The target is a transglycosylase SLT domain-containing protein from the bacterium Halomonas. Enzymes of this family cut the glycan strands of the bacterial cell wall. The binder is a minibinder of 70 residues folded as three helices. All structures and binding effects described here are computed predictions; none has been measured in a laboratory.

Target sequence: MPNAYRLATIILLLLALSPLAHADQAYLACLTDELKGSEAAYDEYVSALNETTTLFDIAPAIMVAIKLTESGRSLNANVTNHNNNGTIDRGYYQVNADVWLPVMRDLGLQVSGEDMHDVRSNSLMAGWVLRRQLNRFPDSPYKGVGHYHRGGGTSDHANAIRSRYMSKFMAHLRRLAARCH

Starting binder sequence: MTDEEIEELAKDIEELLEKIKKAPPKKQERILYSLKLFAQLVMGEKDPDKRDFTFRYFAELVKELNEIVK

In silico complex, binder last:
């Protein structure tokens, strides 16, 4: 019965690959090619993307897929969405600084909610939050990304919110991975 | 996931891995990285429905890459 062993062997070999080299300029340009904005906004996003993914050891394709899921193709750093609890999601990665400000202050960092409209600050905070969620779920990167979007709760409602988000995210991730090599 | 789907993915990945041997080193690296990333998404998920969900995205990626890479 070689077929079950065949796929399992292939997957184990893929998982054993060393951490791959950092993304180069051509790869980052391809991942971000579908984003729409001024050249200055584009360059700022790509610079922040490169810095964040390097610092937090996150695949650039994951971050771009999150950006696309959270705020679409438009490079408008002023995007806001209001949550039912009165908090606000801000910027390209829709960071909820109200949730994370107490944690950042305990770490000695001075951050405000309005800083989340600064592209670099938004990107670094999103990367930090995502890495924290991935570390919570080391056996399930799917759960890590889902909890970036909806961090708390095990209710059917919370799970449904995460599942809907993950459907959009996975579609973007697959498309980027297929186009950008 | 059916046995047929598992067999098809294995064959598709093996075909892709053979094709990329002739690709420039950076393209090989990027394709291998994408395959590793999707393998992590599939194998890291314990819930059968979520694993089946991620598996289908992985299979679609591999089929699409096989059409693109020569």
């Amino acid at each position: 019965m070689p077929n079950a062993y065949r796929l399992a062997t292939i997957i184990l070999l893929l998982l054993a690959l060393s951490p791959l080299a950092h993304a180069d300029q051509a790869y980052l340009a391809c991942l971000t090619d579908e984003l729409k904005g001024s050249e200055a906004a584009y360059d700022e996003y790509v610079s922040a993307l490169n810095e964040t993914t390097t610092l937090f050891d996150i695949a650039p394709a994951i971050m771009v897929a999150i950006k696309l899921t959270e705020s679409g193709r438009s490079l408008n750093a002023n995007v806001t969405n209001h949550n039912n609890n009165g908090t606000i999601d801000r910027g390209y990665y829709q960071v909820n600084a109200d949730v994370w400000l107490p944690v950042m202050r305990d770490l000695g960092l001075q951050v405000s909610g309005e800083d989340m409209h600064d592209v670099r600050s938004n990107s670094l905070m999103a990367g930090w939050v995502l890495r924290r969620q991935l570390n919570r779920f080391p056996d399930s990167p799917y759960k890590g990304v889902g909890h970036y979007h909806r961090g708390g709760g095990t209710s059917d409602h919370a799970n449904a919110i995460r599942s809907r988000y993950m459907s959009k995210f996975m579609a973007h991730l697959r498309r980027l991975a297929a186009r950008c090599h | 996931m059916t046995d047929e789907e598992i067999e098809e993915l294995a064959k598709d990945i093996e075909e892709l891995l053979e094709k990329i041997k002739k690709a420039p080193p950076k393209k090989q690296e990027r394709i291998l990285y994408s395959l590793k990333l999707f393998a992590q998404l599939v194998m890291g998920e314990k819930d059968p429905d979520k694993r089946d969900f991620t598996f289908r995205y992985f299979a679609e990626l591999v089929k699409e890459l096989n059409e693109i890479v020569k």

The site on the target is built mainly from two helical stretches. One is the greasy N-terminal helix, running from N3 to L15, and the other is the C-terminal helix, from M166 to A178. Between them lie smaller patches: the segment from L17 to Y27, which includes the acidic D24; residues A59 to I62; and the stretch from P138 to K143. The surface is largely hydrophobic, with a few charges (R6, D24, R174) at which a binder can place a partner. In the starting design, the binder's helix 1 lies along the target's N3, R6, L7 and I10. Helix 2 runs through the middle of the site, and helix 3 covers Y142, M170, R174 and A178.

Trial 1 makes the substitution Y57E in helix 3 of the binder. With Y57E, the overall complex is predicted to be far more tightly bound, and E57 enters the template. The original tyrosine lies against the target's M170, A171 and R174. Glutamate keeps the contact with M170 and forms a salt bridge with R174, while the binder's E60 gives up its own salt bridge to that arginine. A likely reason is that a negative charge suits R174 better here than an aromatic ring does.

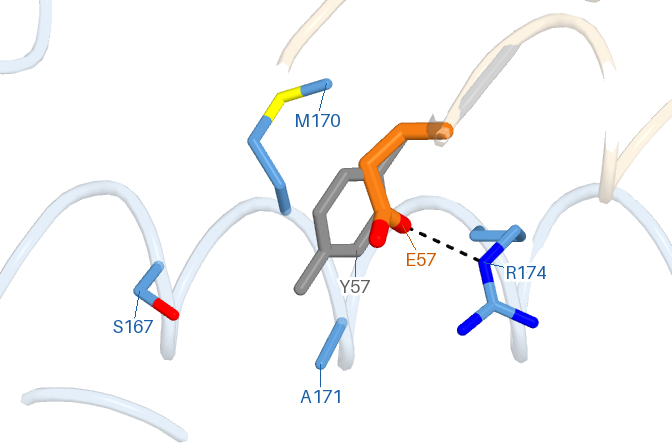
Close-up of Y57E, with the old side chain in gray, the new one in orange and the target's S167, M170, A171 and R174 in blue. Dashes in these pictures mark polar contacts in a single prediction; the description keeps to bonds found in a majority of the models.

Trial 2 makes the substitution R30H in helix 2. The R30H variant should bind the target about as well as the template, so R30 stays. The arginine forms a salt bridge with the target's D24 and rests against Y27 and H181. Histidine loses the salt bridge but keeps both neighbors, and those retained contacts may be what offsets the loss.

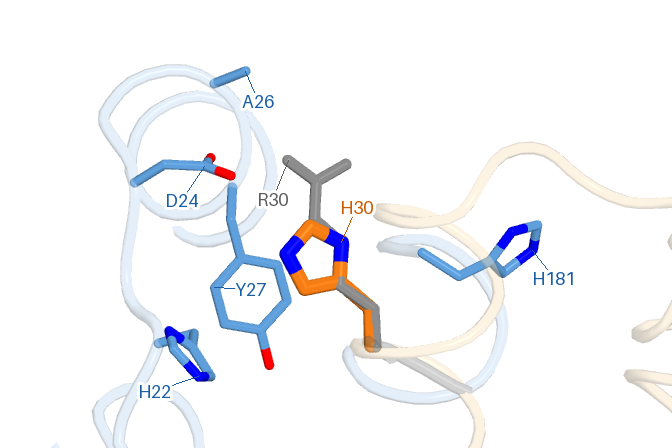
Close-up of R30H with the target's H22, D24, A26, Y27 and H181.

Trial 3 combines K26E with R30H, both in helix 2. K26E plus R30H, and the predicted consequence for complex formation with the target: essentially no difference. The template is kept. K26 had a salt bridge with the target's D24, whereas E26 has no lasting contact. H30 now hydrogen-bonds to D24 and still touches Y27 and H181. That new bond may partly replace the two lost salt bridges.

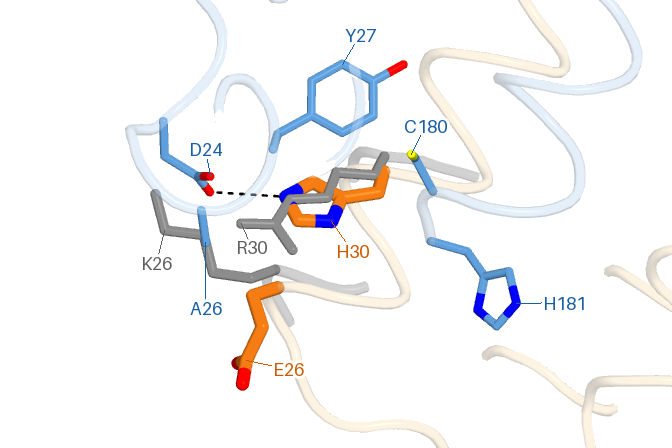
Close-up of K26E and R30H with the target's D24, A26, Y27, C180 and H181.

Trial 4 makes the substitution Q40E in helix 2. With Q40E, the overall complex is predicted to be about as tightly bound as before, and Q40 remains in the template. Glutamine touches the target's L15 and P141; glutamate keeps only L15. The added charge finds no partner on the target, which may be why it brings no benefit.

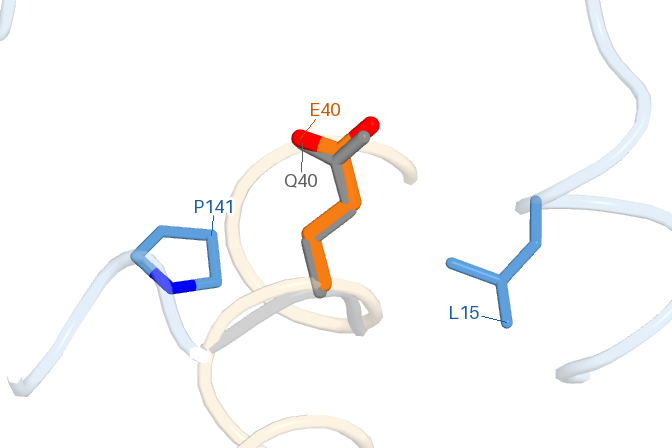
Close-up of Q40E with the target's L15 and P141.

Trial 5 makes the substitution K11D in helix 1. The K11D variant should bind the target about as well as the template, which is unchanged. K11 makes only marginal contact with the target's R6, a residue of like charge, while D11 forms a salt bridge with it. The binder's E14 already pairs with R6, so a second acid may add little.

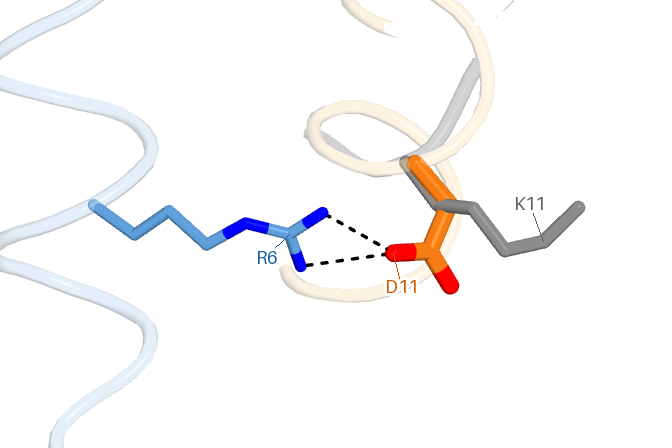
Close-up of K11D with the target's R6.

Trial 6 makes the substitution A39G in helix 2. A39G and its predicted consequence for complex formation with the target: a loss, so A39 stays. The alanine sits against the target's L14 and L15. Glycine, with no side chain beyond a hydrogen, gives up both and only grazes I11. Losing a small hydrophobic contact on a greasy helix is a plausible cause.

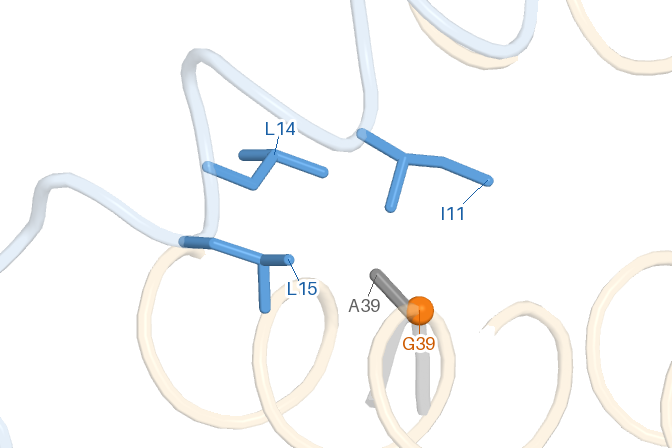
Close-up of A39G with the target's I11, L14 and L15.

Trial 7 combines R30H with S34N, one helical turn apart in helix 2. With the pair, the overall complex is predicted to be more tightly bound, and both H30 and N34 join E57 in the template. H30 exchanges the arginine's salt bridge with the target's D24 for a hydrogen bond and keeps Y27 and H181. S34 had only a slight contact with A177, whereas N34 hydrogen-bonds to Y27 and to the backbone of A177 and C180. R30H alone made no difference on this same template, so the gain probably depends on N34, at least alongside H30.

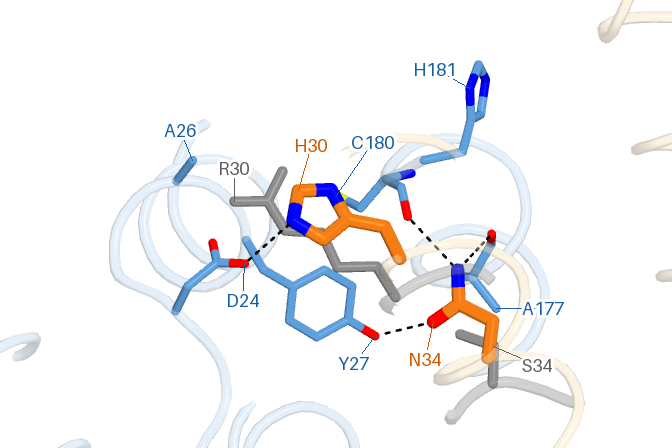
Close-up of R30H and S34N with the target's D24, A26, Y27, A177, C180 and H181.

Trial 8 makes the substitution K36A in helix 2. The K36A variant should bind the target about as well as the template, and K36 is retained. The lysine lies along the target's L14, L15, L17 and L20 and hydrogen-bonds to the backbone of L15, L17 and S18. Alanine keeps only faint contact with L14, L15 and S18. So large a loss of contacts with so little predicted effect is not explained by the contacts themselves.

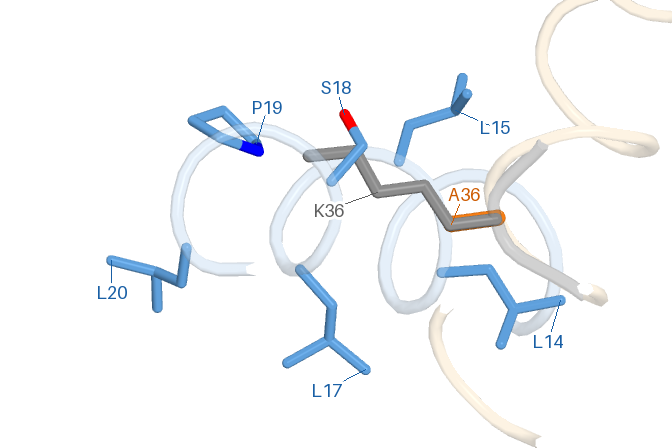
Close-up of K36A with the target's L14, L15, L17, S18, P19 and L20.

Trial 9 combines D3S in helix 1 with F53R in helix 3. D3S plus F53R, and the predicted consequence for complex formation with the target: a large loss. The template stands. Position 3 touches the target's N3 only lightly before and after. F53 rests against Y142 and M170, while R53 has only weak contact with Y142, S163 and S167. Replacing a hydrophobic ring with a charged chain is the likelier cause, but the two substitutions are not separated.

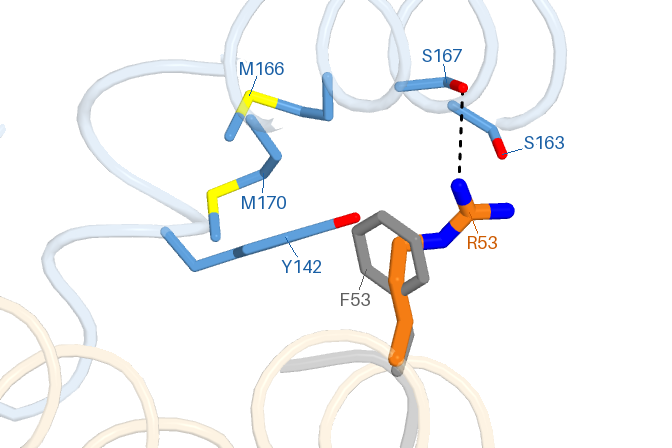
Close-up of F53R with the target's Y142, S163, M166, S167 and M170.

Trial 10 makes the substitution E57D in helix 3. With E57D, the overall complex is predicted to be far more loosely bound, so E57 stays. Aspartate carries the same charge on a shorter chain, and it still touches the target's M170 and forms the salt bridge with R174. The contacts at this position therefore do not explain the result. The only listed loss is nearby, where the binder's F53 no longer touches Y142.

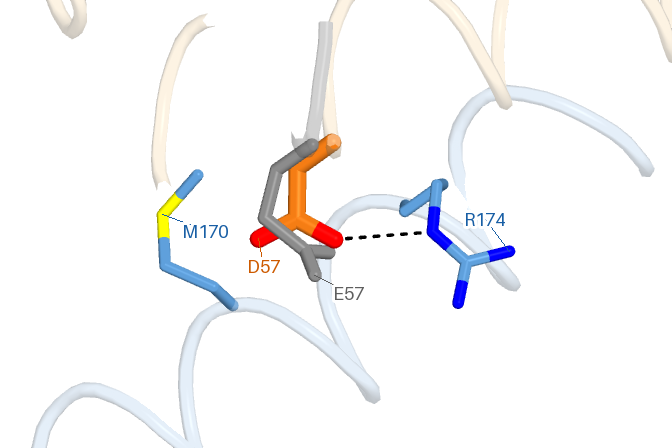
Close-up of E57D with the target's M170 and R174.

Trial 11 combines E29D with L37K, both in helix 2. The double variant should bind the target far less tightly than the template, which is kept. L37 lies against the target's L20, I62 and L173; K37 loses all three and touches only A59. D29 gains a contact with A21. A charged lysine in place of a leucine in a hydrophobic pocket is a reasonable suspect, though E29D could contribute.

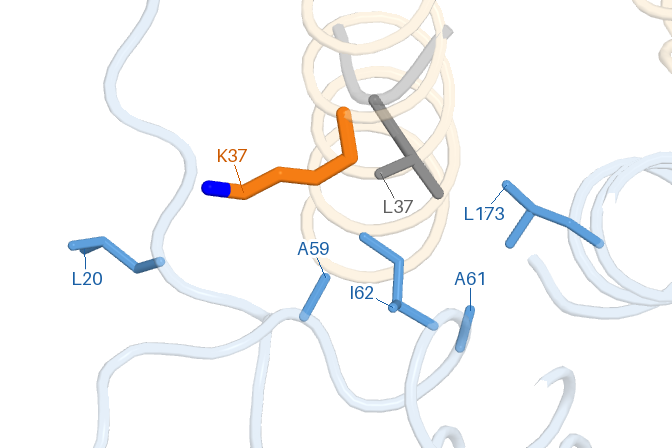
Close-up of L37K with the target's L20, A59, A61, I62 and L173.

Trial 12 makes the substitution E57Y, restoring the starting residue in helix 3. E57Y and its predicted consequence for complex formation with the target: a large loss, so E57 stays. Tyrosine regains contact with the target's A171 and keeps M170 and R174, but the salt bridge from position 57 disappears, even though E60 forms one with R174 instead. This mirrors the first trial and again suggests that an acid at 57 is the better match for R174.

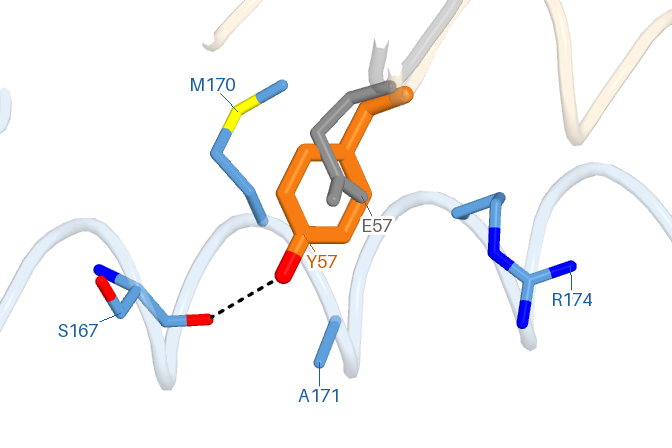
Close-up of E57Y with the target's S167, M170, A171 and R174.

Trial 13 makes the substitution H30F in helix 2. With H30F, the overall complex is predicted to be more tightly bound, and F30 replaces H30 in the template beside N34 and E57. Histidine hydrogen-bonds to the target's D24 and touches Y27 and H181. Phenylalanine gives up the hydrogen bond, keeps those neighbors and adds A26. A more hydrophobic ring may suit the space beside Y27 and A26.

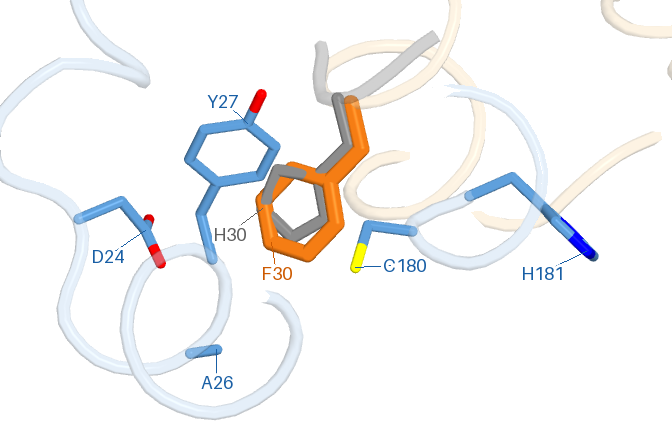
Close-up of H30F with the target's D24, A26, Y27, C180 and H181.

Trial 14 makes the substitution K26E in helix 2. The K26E variant should bind the target far less tightly than the template, and K26 remains. The lysine's salt bridge with the target's D24 gives way to two like charges close together. Repulsion is a likely reason, and F30 offers D24 no hydrogen bond in compensation.

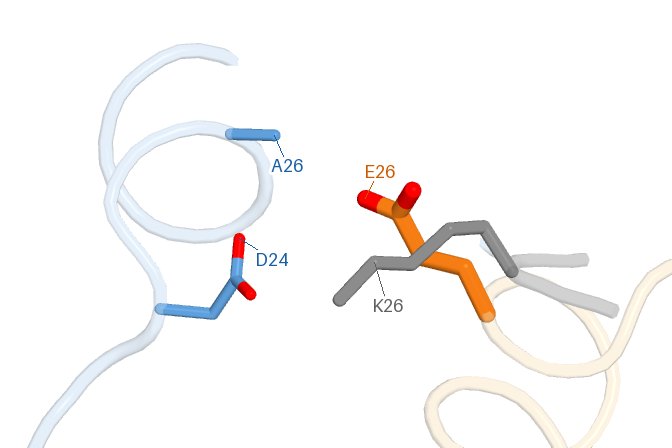
Close-up of K26E with the target's D24 and A26.

Trial 15 combines K26E with F30H. K26E plus F30H, and the predicted consequence for complex formation with the target: a loss. The template keeps K26 and F30. E26 again sits near the target's D24 with like charge. H30 hydrogen-bonds to D24 but loses the contact with A26. The histidine's bond may soften the clash of charges without making up for it.

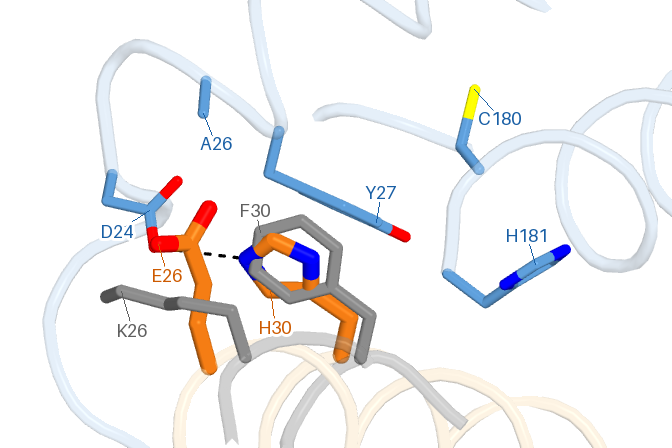
Close-up of K26E and F30H with the target's D24, A26, Y27, C180 and H181.

Trial 16 makes the substitution K27E in helix 2. With K27E, the overall complex is predicted to be far more loosely bound, so K27 stays. Lysine rests against the target's H181; glutamate does too, and adds a hydrogen bond to it. The local contacts thus give no reason for the loss. Farther away, the binder's E45 loses its packing against S140 and Y142 and its hydrogen bond to the backbone of Y142.

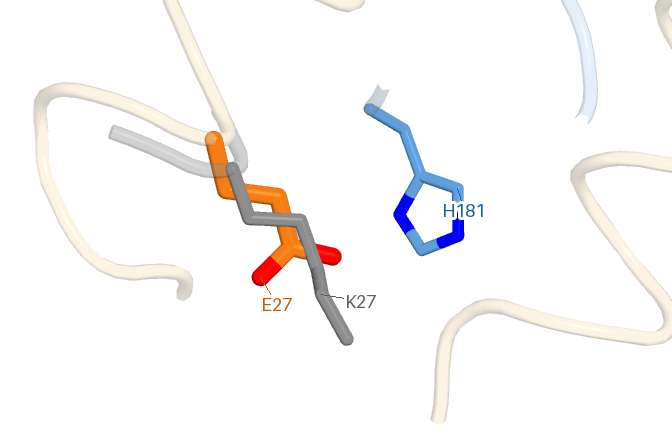
Close-up of K27E with the target's H181.

Trial 17 combines I6K in helix 1 with K50G at helix 3. The double variant should bind the target far less tightly than the template, which is unchanged. K6 still touches the target's L7, as I6 did, but the neighboring E7 loses its hydrogen bond to N3. K50 lies against Y142, and G50 has no lasting contact. Glycine's missing side chain may matter, but this pair alone cannot divide the blame.

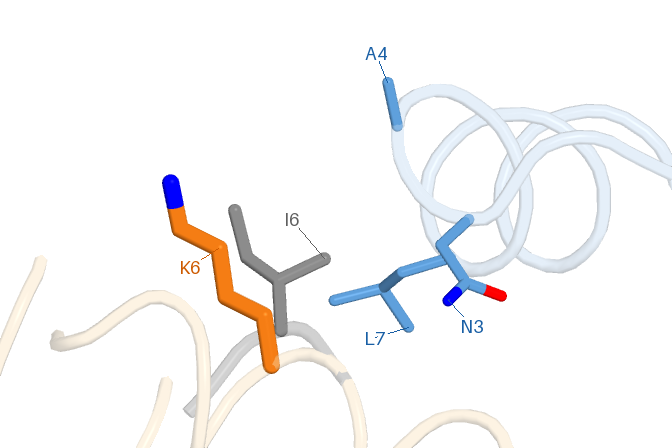
Close-up of I6K with the target's N3, A4 and L7.

Trial 18 makes the substitution K50G alone. K50G and its predicted consequence for complex formation with the target: a large loss, so K50 is kept. Only a trace of the lysine's contact with the target's Y142 remains, and the binder's N34 also loses its hydrogen bond to Y27. The absent side chain is a plausible cause. K50G is thus enough for a large predicted loss by itself, which leaves the effect of I6K unknown.

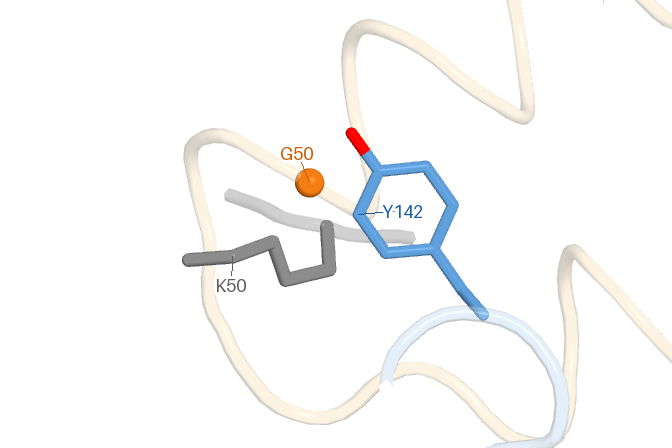
Close-up of K50G with the target's Y142.

The best design overall is the template from trial 13. It carries Y57E, R30F and S34N, and is predicted to bind far more tightly than the starting design.

Final binder sequence: MTDEEIEELAKDIEELLEKIKKAPPKKQEFILYNLKLFAQLVMGEKDPDKRDFTFREFAELVKELNEIVK

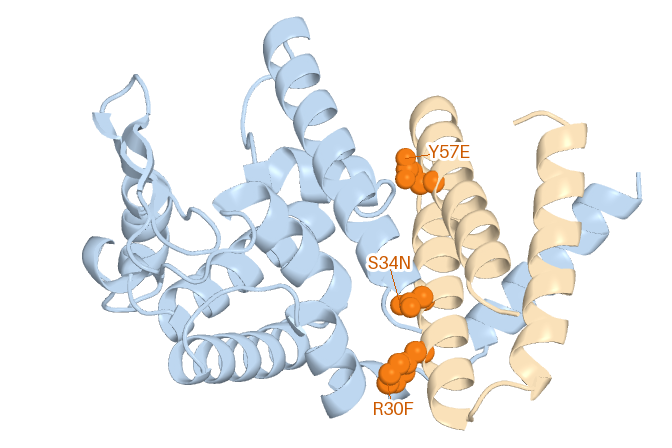
The whole final complex, with the target in pale blue, the binder in pale orange and the side chains that differ from the start as orange spheres.

Taken together, the predictions favor a binder that covers the target's greasy helices and answers its few charges. Position 57 calls for glutamate, facing R174 and M170: tyrosine and the shorter aspartate are both predicted to be far worse. Position 34 favors asparagine, which can hydrogen-bond to Y27 and to the backbone near the C-terminus, although it was tested only together with H30. Position 30, beside Y27 and H181, favors phenylalanine over histidine.

Lysine is favored at 26, opposite D24. Glutamate there was tolerated in an earlier template alongside H30, but not once F30 and N34 were in place. Lysine is also favored at 27 and 50, though the contacts explain the first poorly. Alanine at 39 is preferred to glycine. Hydrophobic side chains at 37 and 53 look important, but each was changed only with a second substitution, so that lesson is less certain. Positions 11, 36 and 40 appear more forgiving of the changes tried.

What the predictions advise against is an acid beside D24 without compensation, glycine where a side chain meets the target, and, more tentatively, a charge in place of a buried hydrophobic residue. They also caution against counting contacts: K36A loses many at little predicted cost, while E57D keeps its own and still fares far worse.